The target is a DNA-binding protein of the MmcQ/YjbR family. Its site is a mostly helical surface where hydrophobic side chains lie among several acidic ones, and the binder is an antibody Fv with two chains, VH and VL.

Target sequence: MVELETCHQLACSLPEVTEKPHFDKLSFRVGGKVMATLNRNENRICVKLSDMDQDLFCTFDRTVIYPVPNKWGKQGWTLINLQHVAEETLLDALRAAYRHVAPKKLAALLPAPDDNL

Starting design: VH: QVQLVESGGGVVRPGRSLRLSCAASGFLTDADVMNWVRQAPGKGLEWVAYIVFITDRKYYRDSVKGRFTISRDDSKNTLYLQMNSLRTEDTAVYYCARTRFTYRRDLGPIVESDVWGLGTTVTVSS VL: DIVMTQSPLSLSVTPGEPASISCRSSQSLLSHLRLYLLDWYLQKPGHSPQLLIYLASRRYSGVPDRFSGSGSGTEYTLKISRVEAEDVGVYYCMQYLTSSRTFGQGTKLEIK

This is the structural model for those sequences.
């Protein structure tokens, strides 16, 4: 479970992410493009993932992470149920969305994934 | 008990078509990914195509893209590989394989390509 | 495409002795879920491949604990602490990070 406030903090922790309220949702943007939208009323965040990342994350935990059930899902938009996702998994998904959407210069500011296995 | 059985292989001339089938004993809908993998005589393993069930995405090796089509019929528990415009370099034993995902709280994801068929032989010769 | 390079391509081992097989990838296999997307397979003579190790280091159920996988980034290793007669066959690493999944060339293990 991830609290709405924690989810908001994680999204805003990414370099140069801005937020824009819209009705009952918050959009998170980088480089003028939307990377995620938070639906507070439904305890869900929707993130834009590459095809391979969408396949990876949705197969990881299909009951918690799943494609939007319309044409947006085929474009990489992926729903995450905040009531059942682990915080570390949510951060991984937000970073993956950031790397997919952000200009290459900004994406390079994220810490490299840990290679110490 | 859980088994995959390939069929539809044979000897054909270049440019012809074959359709491979992979019959699953009662669990195709439980798979998360279904795969086709091939092995040319005396050679190593080579991934050919796979389908990810939750997203319905299909992926192909570059050398077969546009010629081969992976598909499934869940009502028949059967995976297919339609192979068009066959070439001599497509000569191989073709395996189907199932990938299952299991989540454990202490380990995270478990991603296992653990059930393989016995293979069906495709020979493309002039 | 990610090129997977195995070394050695063949080894001959006295029963009871250790064996080590390396697999090098042309790029890191670390996914955005911070999992290394690499499997090890054994193909025994006349048989279909069988899974030994998934996610670089996790032993598949029923695989003896003399098999272990390790590695990170671009270098991965399969170790057999004490080779037995039933370990004969060809070992393959495979990456599934990209949609163009690729195998190593295979390593043939024989008993001296």

All structures and binding effects described here are computed, not measured. Residues are numbered sequentially along each chain, without an antibody numbering scheme. At the start, CDR-H2 lies against the helix around target D55, CDR-H3 meets target T59 and F60, and CDR-L1 reaches from target L56 and F57 to a second helix bearing D92. Each variant is built on and compared with the template, meaning the best design so far.

Is the VH D32W variant predicted to bind the target less or more avidly than the starting design? Far less avidly. In CDR-H1, the aspartate forms a salt bridge with target R62. Tryptophan gives that up, lying against target D55 and T59 and hydrogen bonding to the latter. The large ring may fit poorly beside a helix that CDR-H2 already occupies, despite its new contacts. The starting design remains the template.

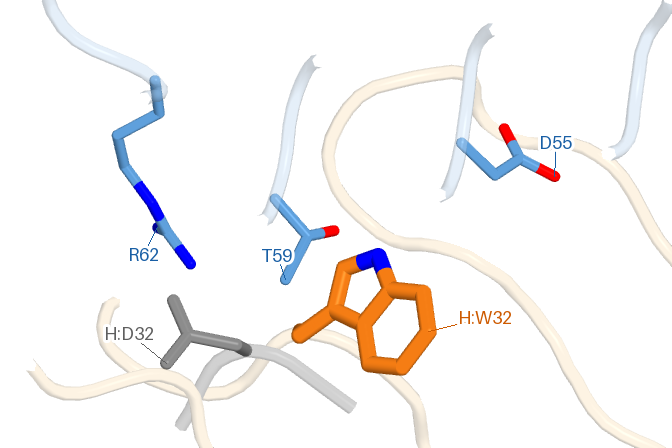
VH D32W is shown with the old side chain in gray, the new one in orange, and target D55, T59 and R62 in blue. Throughout, dashed lines are the polar contacts of just the one model drawn; the description keeps to bonds found in a majority of the models.

Gain, loss or no change from VL R58K with VL L97V? A predicted gain. VL position 58, in CDR-L2, has no lasting contact with the target as either arginine or lysine. VL position 97, in CDR-L3, only grazes target M52 before and after. Elsewhere, VL R34 picks up a contact with target P113. These contacts do not readily explain the gain, and neither conservative substitution can be credited alone. Both are carried into the new template.

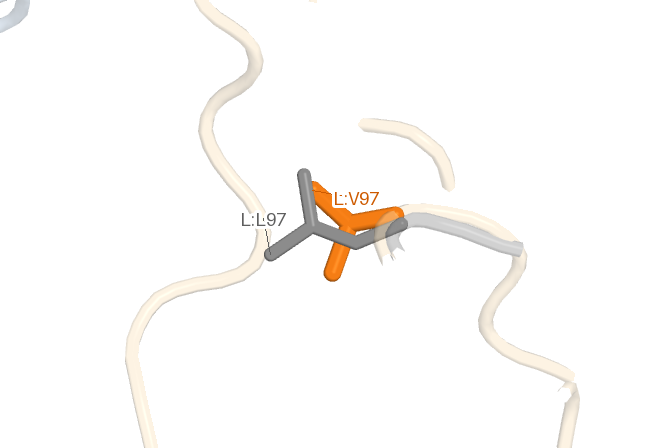
VL L97V is shown, with no target residue near enough to be drawn.

With VH V52T, is binding tightened or loosened? Greatly loosened, by the look of the prediction. The valine in CDR-H2 rests against target D55, whereas threonine hardly reaches it. Its neighbours suffer too: VH T55 stops packing against target D55, and VH R57 loses its hydrogen bond to the backbone of target D51. The two side chains are similar in size, so exchanging a methyl for a hydroxyl may unsettle the way this loop sits. The template keeps valine.

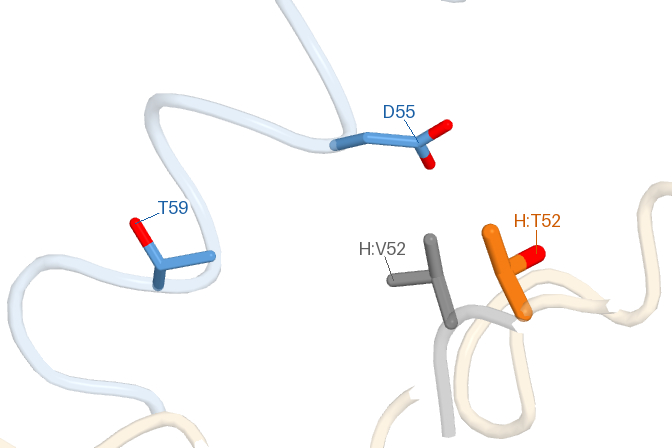
VH V52T is shown with target D55 and T59.

Should the variant with VH F101L and VL S99V bind worse than the template? Yes, it is expected to bind far worse. Leucine in CDR-H3 touches target T59 and F60, as phenylalanine does, and valine in CDR-L3 touches target M52, as serine does. Elsewhere, VL H32 gains contact with target F57, but VH Y59 loses target M52 and VL R34 loses target P113. Leucine may match the surface less well than a flat ring, or valine may disturb the packing around the methionine. The two effects cannot be separated, and neither substitution is kept.

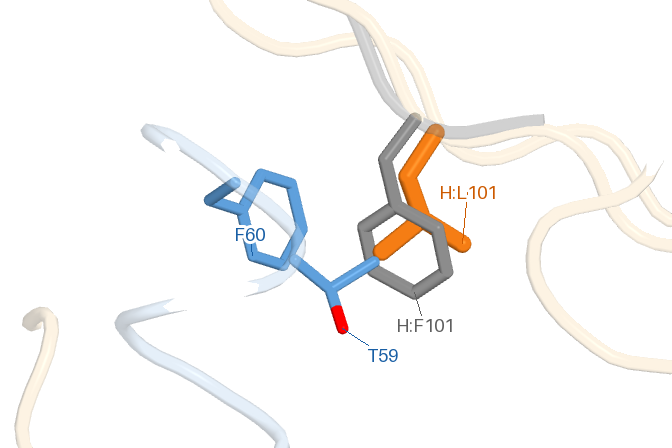
VH F101L is shown with target T59 and F60.

What do VH T55P and VL S31N together do to binding? They are predicted to impair it severely. The CDR-H2 threonine lies against target Q54 and D55 and hydrogen bonds to D55. Proline, which has no hydrogen to donate, instead meets target P67, G73 and K74. In CDR-L1, serine and asparagine both merely brush target L56 and P113.

VH Y103 gains contact with target F60 and VL L37 with target L56, but VH I54 loses target C58 and R62, and VH D32 loses target T59. A proline-induced shift of CDR-H2 is a plausible cause, though the asparagine may contribute. The template is unchanged.

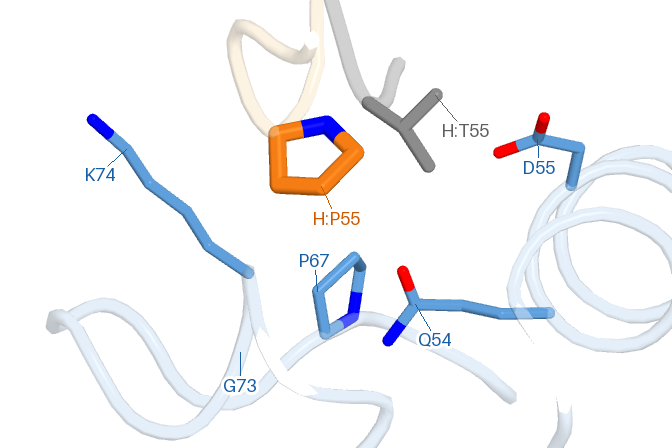
VH T55P is shown with target Q54, D55, P67, G73 and K74.

Are VH F101Y and VL H32Q tolerated together without loss of affinity? Yes, with predicted affinity about the same. Tyrosine keeps an aromatic ring against target T59 and F60. In CDR-L1, histidine hydrogen bonds to target D53 and contacts D53, A96 and R99. Glutamine moves the hydrogen bond to target R99 and contacts D53, F57 and A96. This looks like an even trade, although opposing effects could be cancelling. Neither substitution is adopted.

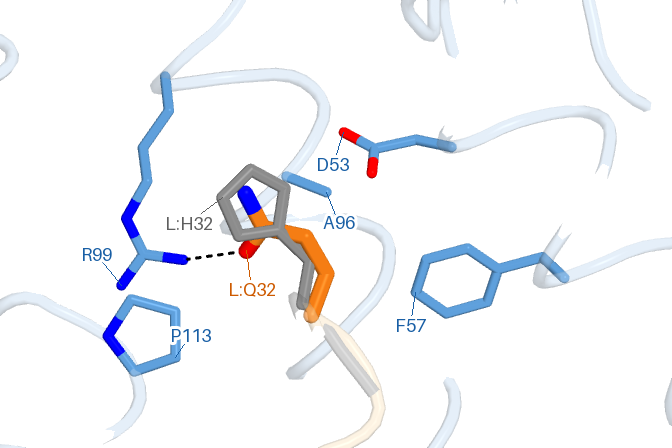
VL H32Q is shown with target D53, F57, A96, R99 and P113.

Does the variant with VH R57N and VH F101V bind less or more avidly than the template? Less avidly, as modelled. The CDR-H2 arginine forms salt bridges with target D51 and D55, and hydrogen bonds to target Q54 and the D51 backbone. The shorter, neutral asparagine reaches only target D55, with which it packs and hydrogen bonds. Valine in CDR-H3 still touches target T59 and F60, and makes a backbone hydrogen bond with target R62. Removing a positive charge from an acidic patch probably hurts, but so might removing the ring. Both substitutions are dropped.

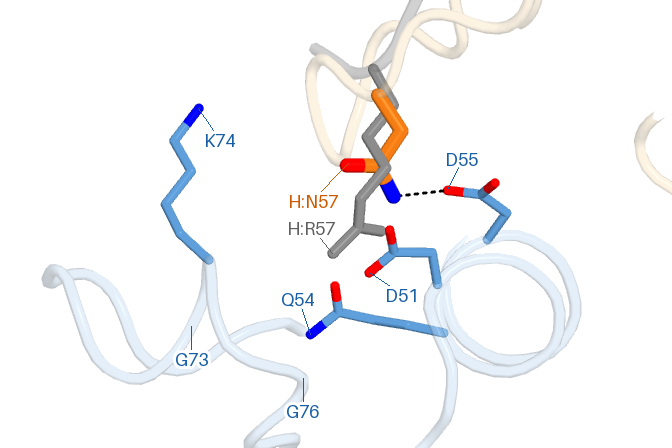
VH R57N is shown with target D51, Q54, D55, G73, K74 and G76.

Gain, loss or no change from VL H32S? A gain in computed binding. Serine preserves the hydrogen bond to target D53 and lies against F57, giving up the histidine's packing with target D53, A96 and R99. Nearby, VL R34 gains packing against target D92 and leaves P113, while VH V111 loses contact with target F60. A small polar side chain may let CDR-L1 settle more comfortably while still satisfying the aspartate. This variant becomes the template.

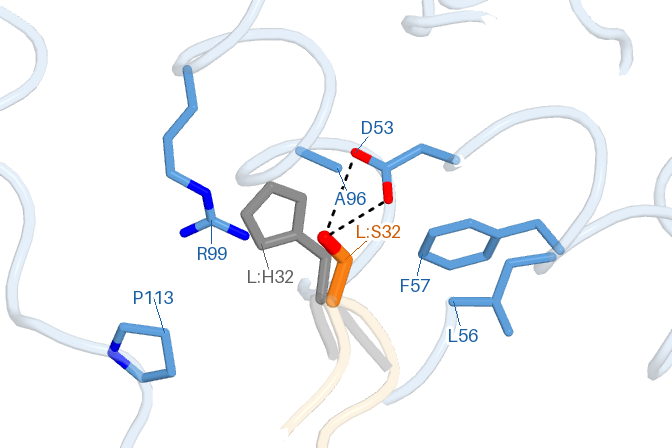
VL H32S is shown with target D53, L56, F57, A96, R99 and P113.

With VH F101D and VL L33D, is binding tightened or loosened? Loosened drastically, the prediction suggests. In the template, the CDR-H3 phenylalanine covers target T59 and F60 and has a backbone hydrogen bond with target R62. The CDR-L1 leucine sits on the hydrophobic patch of target L56, F57 and F60. The variant cannot be placed reliably on the target, so its contacts are unknown. Burying two carboxylates against a greasy patch in acidic surroundings would probably be costly, though their separate shares are unclear. The template stands.

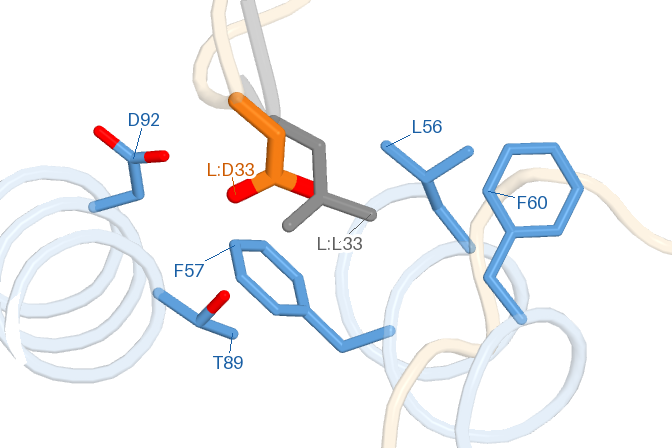
VL L33D is shown with the variant laid onto the earlier design's pose, beside target L56, F57, F60, T89 and D92.

Should the variant with VL L33K and VL T98L bind worse than the template? Yes, it is predicted to bind worse. Lysine in CDR-L1 retains the leucine's contacts with target L56, F57 and F60 and adds a salt bridge to target D61. VL position 98, in CDR-L3, only skims target M52 either way. VH V111 regains target F60, while VH I54 loses target P67. The salt bridge may not repay the cost of bringing a charge to a hydrophobic patch, but the lysine is not tested alone. Neither substitution is kept.

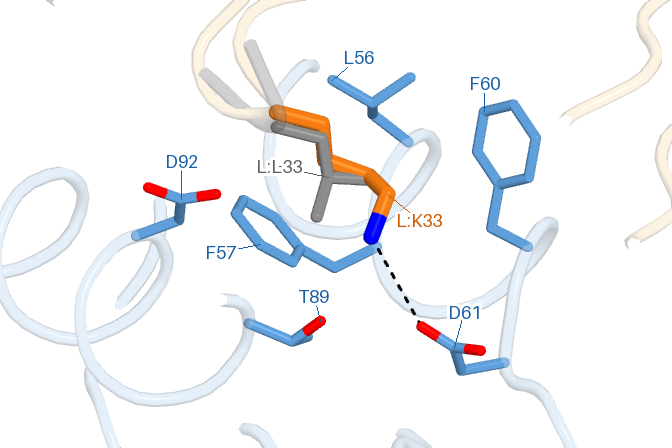
VL L33K is shown with target L56, F57, F60, D61, T89 and D92.

What do VH D32E and VL Y96H do to binding? They leave predicted binding essentially unchanged. The CDR-H1 aspartate touches target T59 and pairs with target R62, whereas glutamate here holds no stable contact. VH I54 also loses target R62. In CDR-L3, the tyrosine's glancing contact with target F60 gives way to an equally faint one between histidine and target M52. The salt bridge thus seems dispensable, at least in this combination. The template stays as it is.

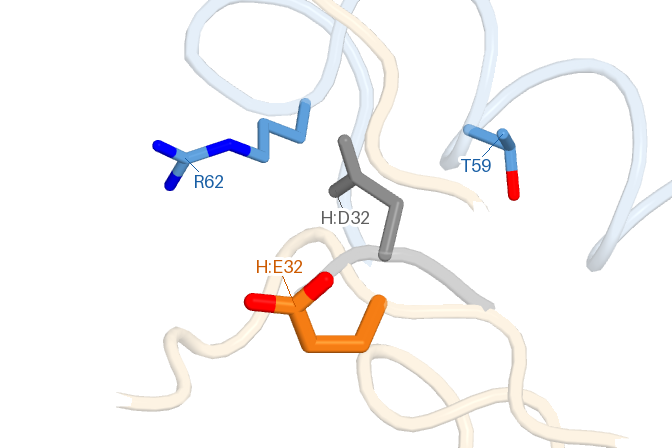
VH D32E, from the paired variant, is shown with target T59 and R62.

Is VH Y59D tolerated without loss of affinity? No, predicted affinity falls sharply. The CDR-H2 tyrosine lies against target M52 and D55 and hydrogen bonds to D55. Aspartate has no persistent contact, and the antibody adopts a different pose. The likely reasons are the lost ring and hydroxyl, along with repulsion from the target's nearby aspartates. Tyrosine is retained.

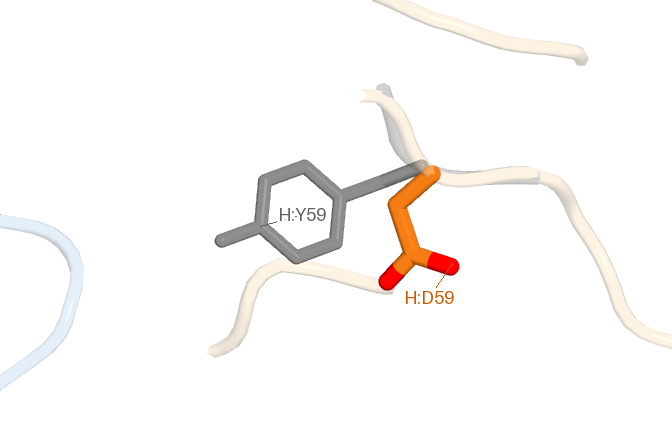
VH Y59D is shown with the old binder laid onto the new pose and no target residue near enough to be drawn.

Does VH D32E alone make the antibody bind less or more avidly than the template? About equally avidly, as computed. This time glutamate keeps both the contact with target T59 and the salt bridge with target R62, and also packs against that arginine. Since the glutamate variants fare similarly with or without the bridge, the earlier tryptophan result more likely reflects bulk than a missing charge pair. The template keeps aspartate.

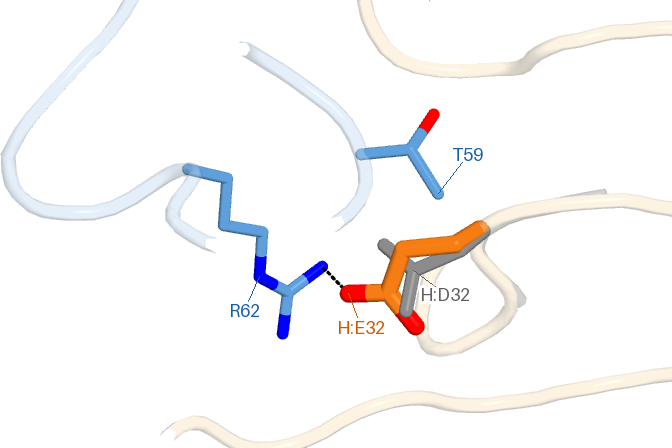
VH D32E is shown with target T59 and R62.

Gain, loss or no change from VL L37E? A predicted loss. This CDR-L1 leucine rests on target L56 and F60. Glutamate keeps only a faint touch on target L56, and VH I54 loses target P67. A carboxylate appears to be a poor replacement for a nonpolar side chain over this hydrophobic patch. Leucine stays.

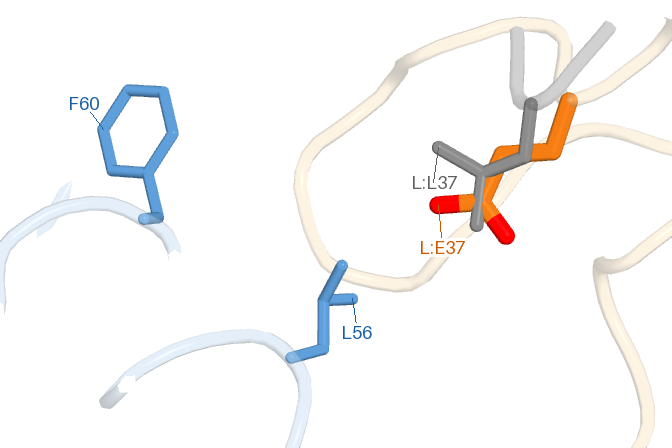
VL L37E is shown with target L56 and F60.

With VL R34L, is binding tightened or loosened? Much loosened, going by the prediction. The CDR-L1 arginine lies against target D92 and forms a salt bridge with it. Leucine still touches target D92 and adds P113, but it cannot pair with the charge, and VH I54 again loses target P67. This acidic edge of the site seems to need a positive partner more than extra nonpolar contact. The substitution is not kept.

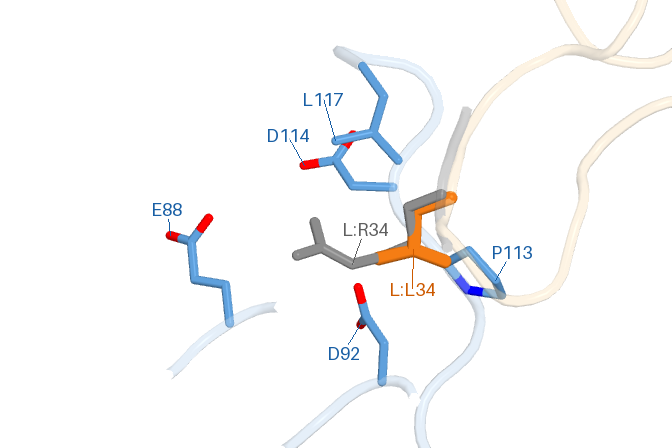
VL R34L is shown with target E88, D92, P113, D114 and L117.

The best design overall carries VL H32S, VL R58K and VL L97V, with VH unchanged. It is predicted to bind far better than the starting design, and its interface is modelled with confidence.

Final design: VH: QVQLVESGGGVVRPGRSLRLSCAASGFLTDADVMNWVRQAPGKGLEWVAYIVFITDRKYYRDSVKGRFTISRDDSKNTLYLQMNSLRTEDTAVYYCARTRFTYRRDLGPIVESDVWGLGTTVTVSS VL: DIVMTQSPLSLSVTPGEPASISCRSSQSLLSSLRLYLLDWYLQKPGHSPQLLIYLASKRYSGVPDRFSGSGSGTEYTLKISRVEAEDVGVYYCMQYVTSSRTFGQGTKLEIK

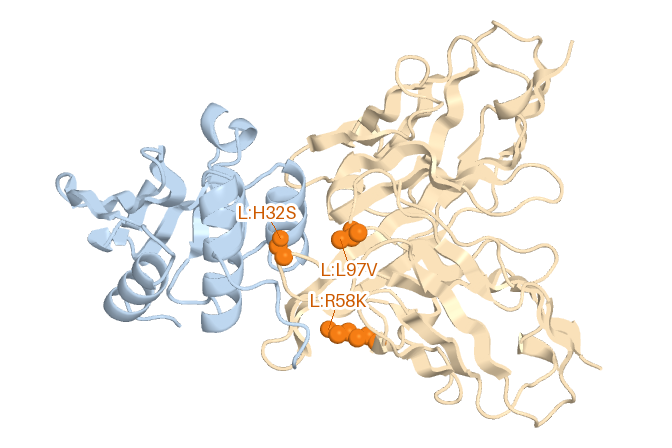
The whole final complex is shown with the target in pale blue, the binder in pale orange, and the side chains that differ from the start as orange spheres.

The predictions favor a binder that covers the hydrophobic patch of target L56, F57 and F60 with nonpolar side chains. Leucines at VL 33 and VL 37 do this, along with an aromatic ring at VH 101, although the evidence for VL 33 and VH 101 comes only from paired substitutions. Beside the patch, a small serine at VL 32 is favored as the hydrogen-bonding partner of target D53.

Around target D51 and D55, the predictions favor an intact CDR-H2, with nonpolar VH V52, the hydroxyls of VH T55 and VH Y59, and positively charged VH R57. Of these, only the valine and tyrosine are tested singly. Target D92 likewise appears to want the arginine at VL 34, while VH 32 accepts either acidic residue.

The changes to avoid are charges on the hydrophobic patch, an acid at VH 59, tryptophan at VH 32, a polar replacement at VH 52, loss of the arginines that face target aspartates, and probably proline at VH 55.